Researcher: The target is an acylphosphatase from Treponema, and the binder is a 66-residue minibinder.

Target sequence: MDKETLRALHVIVKGRVQGVGFRYWTRSLAKSLNVKGRVRNLADYSVEIIAEADTDTLGEFVYALKHEHPYARVESLNSEEVRARGYTDFRIEV

Starting binder: MLTRSERRKVIRIAVKIAANGKGDFDRIIEEELRHLPEEEKERILDELFGGNFPKYLEEAERELSQ

The predicted pose of the binder on its target:
């Protein structure tokens, strides 16, 4: 039960993360890891992500967000656990 | 597996991004994928960003230089 418990993170990513395909890359990453949720650009040039998956999967997802985009430069990533909403896909919001 | 048409769109997106100095990904992607069926958009985005993005951009830059 614990390994399959759905968890949710609210993530704010700052740095050179807008205009470099970060949202599309995040969606592709989420799909490959079976993470559900949403991603959007914020007016302060950060990226906001809601991500839902088990704890281990969310760990992999956050690690990749910090380190693995070939053209973004992530300067900070802040996350907090939130109540899961039960997303069934991962989408980019406008 | 991508169709030939879908592969052409992946390459075209990469060439346009490279030609624009790698500065306007989101607009270029939206324009190229506008009006496509959702399943086709998904396959193109998965191919472009599923680990091959640097390779596609390197190839596009070589094509633009010659």
């Amino acid at each position: 039960m614990d390994k399959e418990t759905l968890r949710a993170l609210h993530v704010i990513v700052k740095g050179r993360v807008q205009g470099v395909g970060f949202r599309y890359w995040t969606r592709s990453l989420a799909k490959s890891l079976n993470v559900k949720g949403r991603v959007r650009n914020l007016a302060d040039y950060s990226v906001e992500i809601i991500a839902e998956a088990d704890t281990d999967t969310l760990g992999e997802f956050v690690y990749a967000l910090k380190h693995e985009h070939p053209y973004a430069r992530v300067e900070s990533l802040n996350s907090e656990e939130v109540r899961a909403r039960g997303y069934t896909d991962f989408r980019i919001e406008v | 597996m991508l169709t030939r048409s879908e592969r052409r769109k992946v390459i075209r997106i990469a060439v346009k991004i490279a030609a624009n100095g790698k500065g306007d990904f989101d607009r270029i992607i939206e324009e190229e994928l506008r009006h496509l069926p959702e399943e086709e958009k998904e396959r193109i985005l998965d191919e472009l960003f599923g680990g091959n993005f640097p390779k596609y951009l390197e190839e596009a830059e070589r094509e633009l230089s010659q």

Where does the binder sit?

Modeller: It lies against a target helix bearing aromatic Y24 and W25 and positively charged R23, R27 and K31, and reaches the loops at G19 to G21 and H69 to Y71. All structures and outcomes here are computed predictions, with none measured at the bench.

Researcher: Does the first step, D46K/P54E, improve recognition of the target?

Modeller: No, predicted recognition worsens. Binder D46 forms salt bridges with target R27 and K31, while binder P54 rests against target P70. Lysine would face like charges and glutamate a nonpolar ring, but the variant cannot be placed reliably, so those reasons are inferences. The start remains the working design.

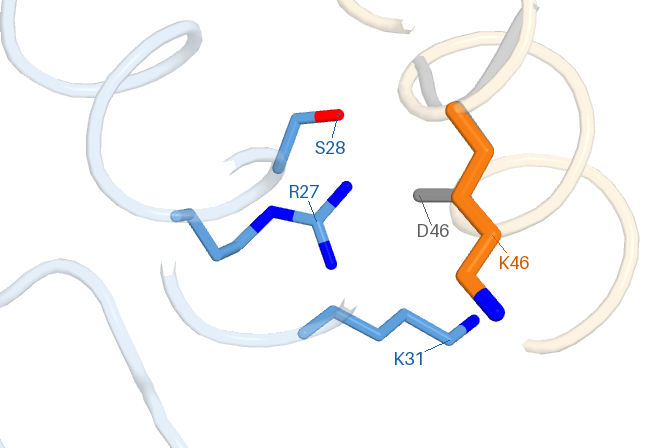
D46K overlaid on the earlier pose near target R27, S28 and K31, with the old side chain gray, the new one orange and target residues blue. Here and below, any dashes link polar atoms that lie close in one sampled model; the text counts only contacts that most of the models share.

Researcher: Is P37S/E38A/D46K better, worse or the same for binding?

Modeller: Worse, by prediction, so it is dropped. Binder P37 and E38 have no stable target contacts to lose, which makes the charge reversal at 46 the likeliest cause. The variant's position is uncertain, however, and the other swaps could affect the binder's own shape.

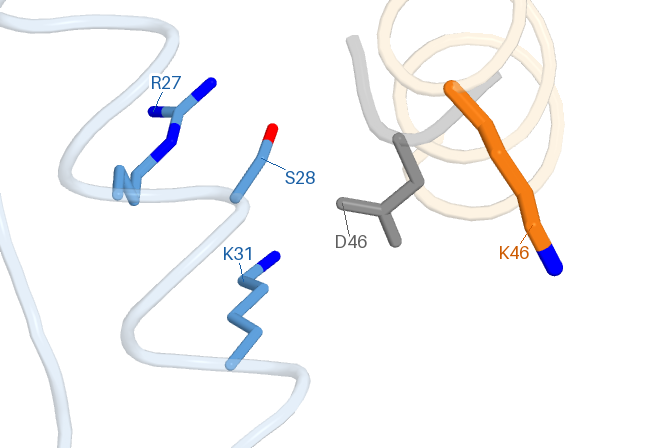
D46K beside target R27, S28 and K31.

Researcher: Is binding lost with E42D/P54V?

Modeller: No, predicted binding increases, and both swaps enter the working design. The shorter D42 keeps the salt bridge to target R27. Where proline meets only target P70, the branched valine also reaches Y71, plausibly covering more nonpolar surface. This step alone cannot divide the credit.

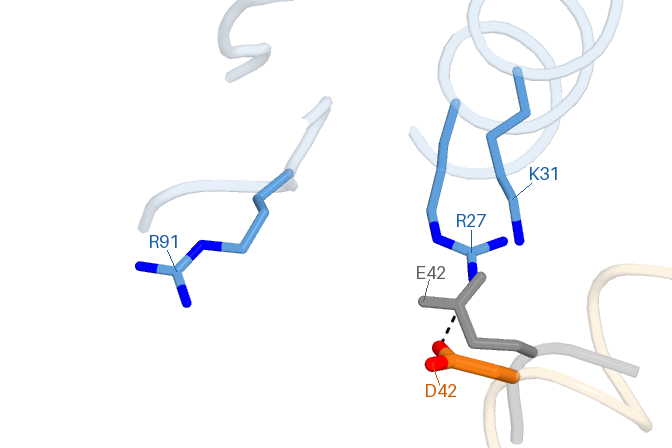
E42D with target R27, K31 and R91.

Researcher: Rate G50L/V54L: helps, hurts or neutral?

Modeller: It hurts in the prediction and is discarded. Binder G50, in a loop, only grazes target S28, and V54 lies against target P70 and Y71. No dependable arrangement emerges for the variant. Leucine might crowd either spot, or restrict a turn that relies on glycine's flexibility.

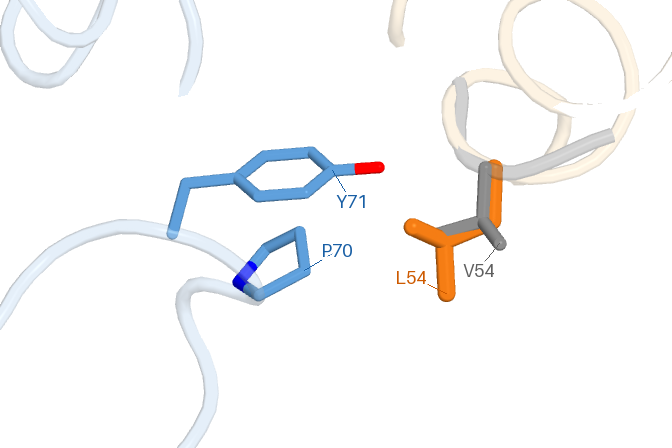
V54L overlaid on the earlier pose beside target P70 and Y71.

Researcher: Does L45R/F53W confer improved recognition?

Modeller: No, modelled recognition worsens greatly, and neither swap stays. Binder L45 leans on target Y24, and binder F53 on target Y71. Arginine brings charge into a hydrophobic contact, and tryptophan needs more room than phenylalanine. Either could be responsible, but the new complex is too uncertain to tell.

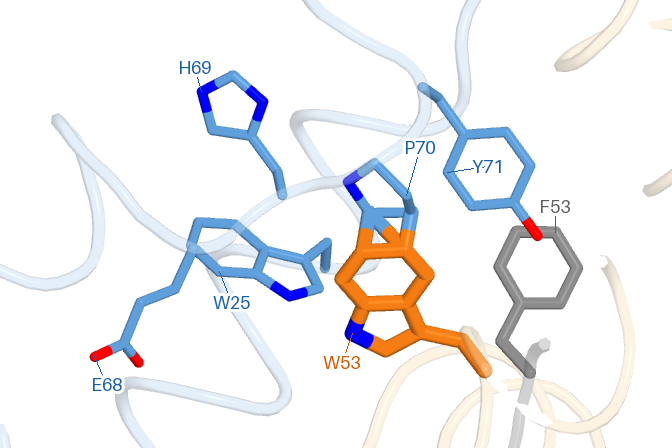
F53W with target W25, H69, P70 and Y71.

Researcher: How does D46K/V54E compare with the working design: better, worse or the same?

Modeller: Worse for predicted binding, so it is set aside. K46 loses the salt bridges to target R27 and K31 and merely brushes S28, while E54 has no lasting contact. Binder E38 now pairs with target R27, and F53 reaches target P70, apparently without making up the loss.

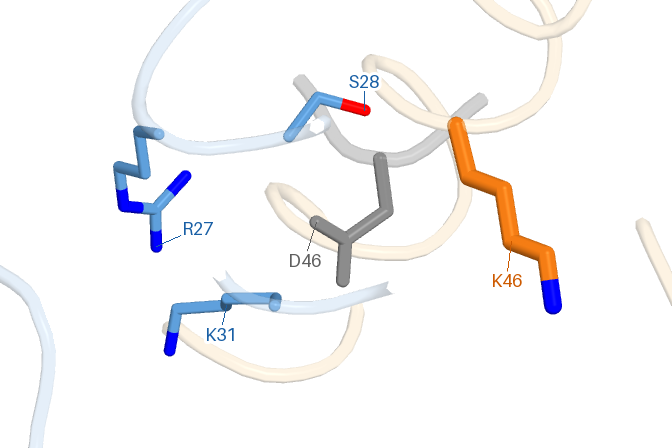
D46K near target R27, S28 and K31.

Researcher: Is binding lost with F53M?

Modeller: No, a gain is predicted, and M53 is carried forward. In the binder's fourth helix, phenylalanine contacts target Y71, whereas methionine contacts P70 as well. Its flexible chain may follow this loop more closely than a rigid ring can. A hydrogen bond also appears between the backbones of binder D24 and target G19.

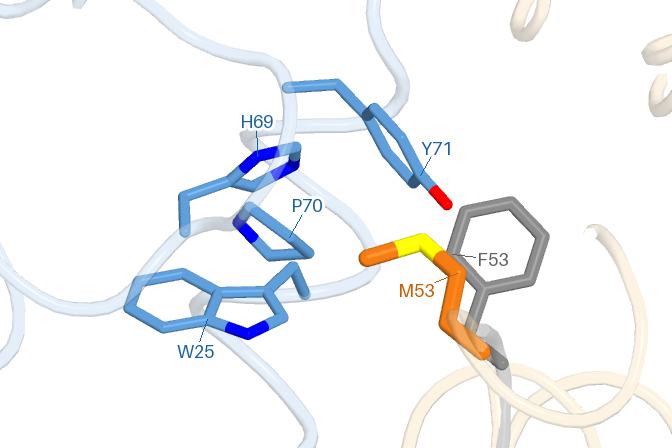
F53M among target W25, H69, P70 and Y71.

Researcher: Does A18M/F25M/D46K help, hurt or make no difference?

Modeller: It hurts predicted binding badly and is dropped. Binder position 18 makes no steady contact either way. M25 still touches target V20 and G21, but lacks phenylalanine's contacts with G19 and Y71, and the backbone bonds from binder 24 and 25 to G19 vanish. K46 again forfeits target R27 and K31, although binder E38 and D42 pick them up respectively. No single swap can be assigned the loss.

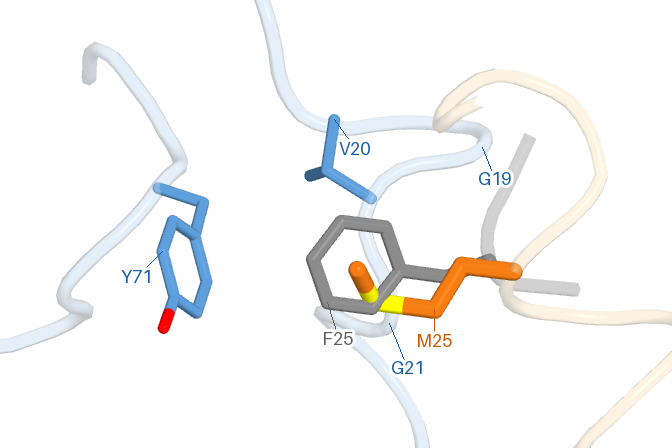
F25M with target G19, V20, G21 and Y71.

Researcher: Does N20S/F25M/L48F improve recognition?

Modeller: Yes, predicted recognition improves greatly, and all three join the working design. Here M25 keeps the backbone hydrogen bond to target G19 and packs against V20 and Y71, though no longer against G19 or G21. Binder D26 gains a hydrogen bond to the G19 backbone as binder D24 loses its own. Binder positions 20 and 48 have no stable target contact before or after. The contacts do not explain so large a gain, or show which swap supplies it.

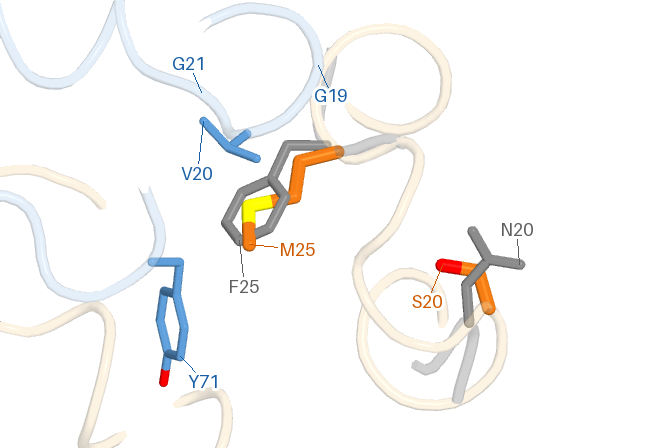
F25M and N20S with target G19, V20, G21 and Y71.

Researcher: Is D42E better, worse or the same?

Modeller: About the same in the prediction, so D42 stays. Glutamate keeps the salt bridge to target R27 and extends to K31, with no evident benefit. Either acid seems adequate, which hints that valine drove the earlier E42D/P54V gain, though the binder has since changed elsewhere.

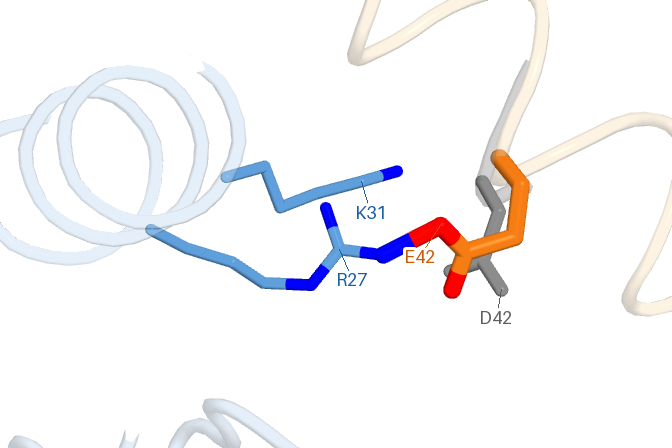
D42E beside target R27 and K31.

Researcher: Is binding lost with D26S?

Modeller: Yes, predicted binding declines steeply, and D26 is retained. From the binder's second helix, this aspartate hydrogen bonds to the backbone of target G19 and G21 and forms a salt bridge with R23. Serine only skims them, and a new hydrogen bond from binder E30 to target Y24 does not compensate. A glycine-rich loop next to an arginine is a natural seat for a negative group, and serine probably lacks both the charge and the reach.

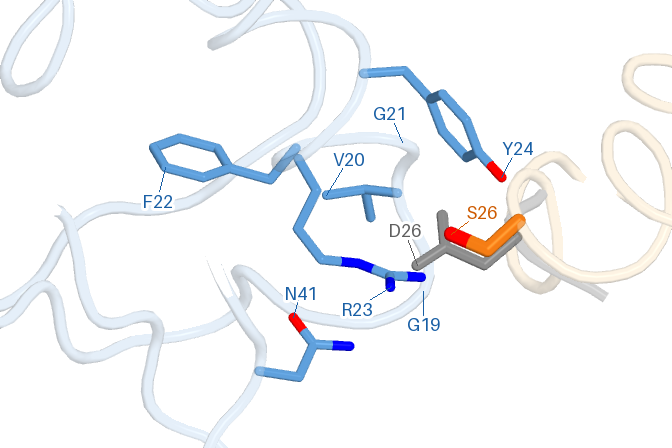
D26S with target G19, G21, R23 and Y24 and their neighbours.

Researcher: How would you rate F49L/G50S: helpful, harmful or neutral?

Modeller: Very harmful, as modelled, so neither is kept. Binder F49 lies across target G21, Y24 and W25, while G50 is barely within reach of target S28. The variant has no trustworthy placement. Leucine may underfill the aromatic patch, or serine may strain the loop. Both steps that replace G50 fare worse, but neither changes it alone.

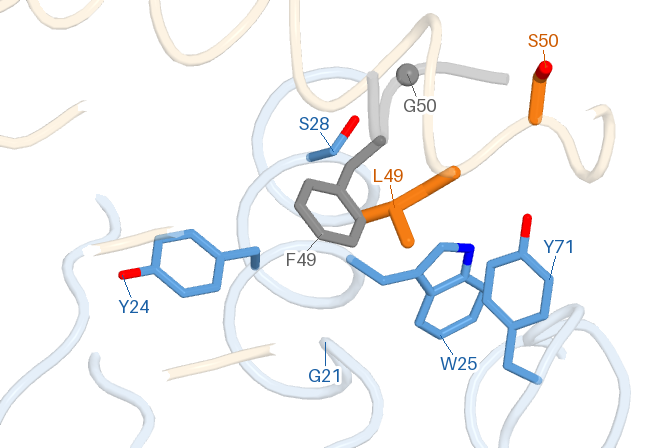
F49L and G50S with target G21, Y24, W25 and S28.

Researcher: Does M53F give improved recognition now?

Modeller: No, computed recognition worsens, so methionine stays. Phenylalanine keeps the contacts M53 now has with target H69, P70 and Y71 and adds W25. Binder D26 also gains contacts with target G19 and Y24, but binder M25 loses target Y71. The ring may disturb neighbouring packing, so touching more residues need not mean fitting better.

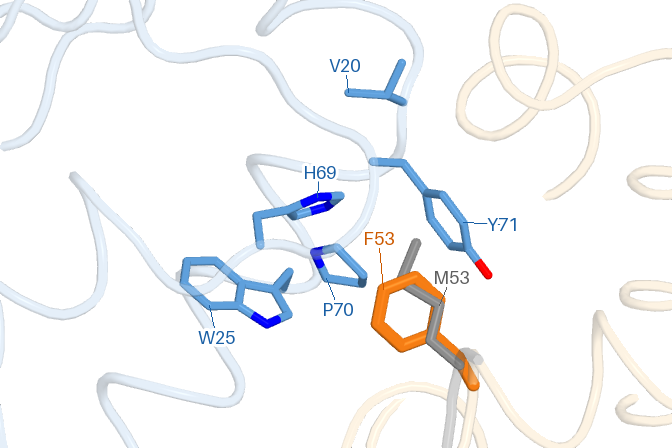
M53F among target V20, W25, H69, P70 and Y71.

Researcher: Is M25T/D26Y/L45W better than the working design, worse or the same?

Modeller: Far worse by prediction, and it is discarded. It alters the binder residues that meet target V20 and Y71, the glycine loop and R23, and Y24, and the new contacts cannot be read with confidence. Losing the aspartate could be enough, judging from D26S, though a shorter threonine or bulky tryptophan may add to the damage.

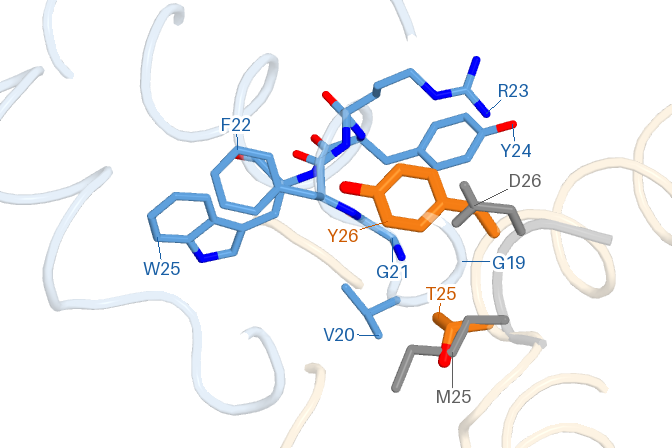
D26Y and M25T overlaid on the earlier pose beside target G19 through W25.

Researcher: Is binding lost with K22Y/D46K/M53F?

Modeller: Yes, expected binding falls sharply, leaving the working design unchanged. Binder Y22 touches target Y71 as lysine does, and F53 meets the same residues as methionine. K46 gives up its salt bridges, binder E38 and D42 again pair with target R27 and K31, and binder F49 loses target G21. The charge reversal plausibly compounds the cost of M53F.

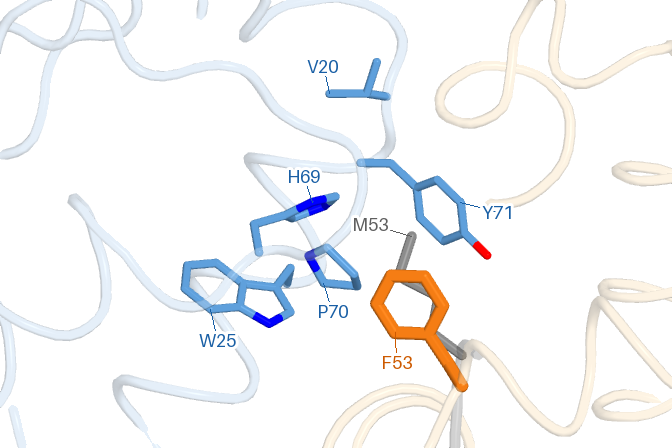
M53F with target V20, W25, H69, P70 and Y71.

Researcher: Rate K22L/M25E/V54F: helps, hurts or neutral?

Modeller: It hurts severely in the prediction and is not kept. L22 adds target R16 to its Y71 contact, and binder D26 gains target Y24. However, E25 loses Y71 while holding G19 and V20, F54 makes no stable contact, and binder M53 loses target H69. Charge at 25 and bulk at 54 may both weaken packing around that loop.

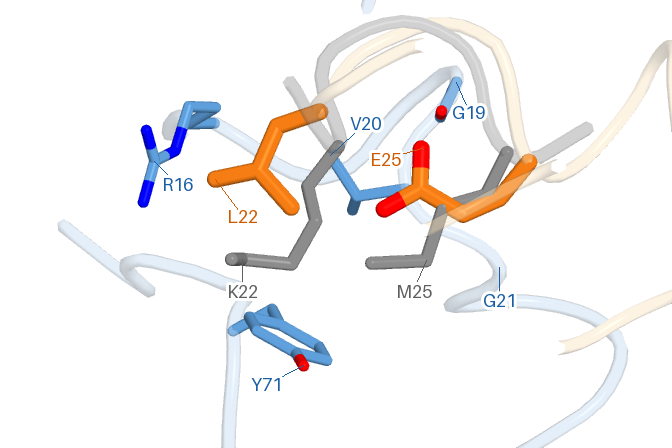
M25E and K22L with target R16, G19, V20, G21 and Y71.

Researcher: Which design is best overall?

Modeller: The one carrying N20S/F25M/E42D/L48F/F53M/P54V. It is predicted to bind far better than the start, with a confidently modelled interface.

Final binder: MLTRSERRKVIRIAVKIAASGKGDMDRIIEEELRHLPEEEKDRILDEFFGGNMVKYLEEAERELSQ

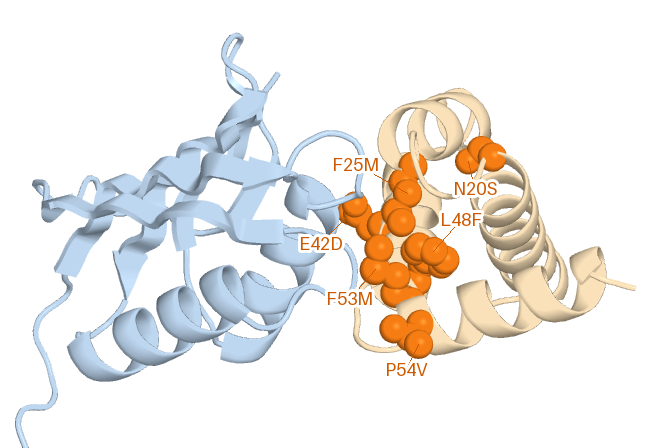
The whole final complex, with the target pale blue, the binder pale orange and side chains that differ from the start as orange spheres.

Researcher: What does this target want from a binder?

Modeller: The predictions favor acids facing its positive charges. Binder D26 has the clearest support, engaging target R23 and the G19 and G21 backbone, and binder E30 also pairs with R23. Binder D46 bridges target R27 and K31, while position 42 accepts either acid.

They also favor well-fitted hydrophobic side chains: binder I29 and L45 on target Y24, F49 across target Y24 and W25, and M25 against target V20 and Y71. At the target's P70 and Y71, flexible M53 is preferred to phenylalanine, with compact V54 alongside and binder K22 and L57 also touching Y71.

They argue most directly against removing the acid at 26. Lysine at 46 fares worse in every combination tried. Charge at 25, 45 or 54, extra bulk at 54, and replacing F49 or G50 also look unfavorable, although that evidence comes only from swaps made together.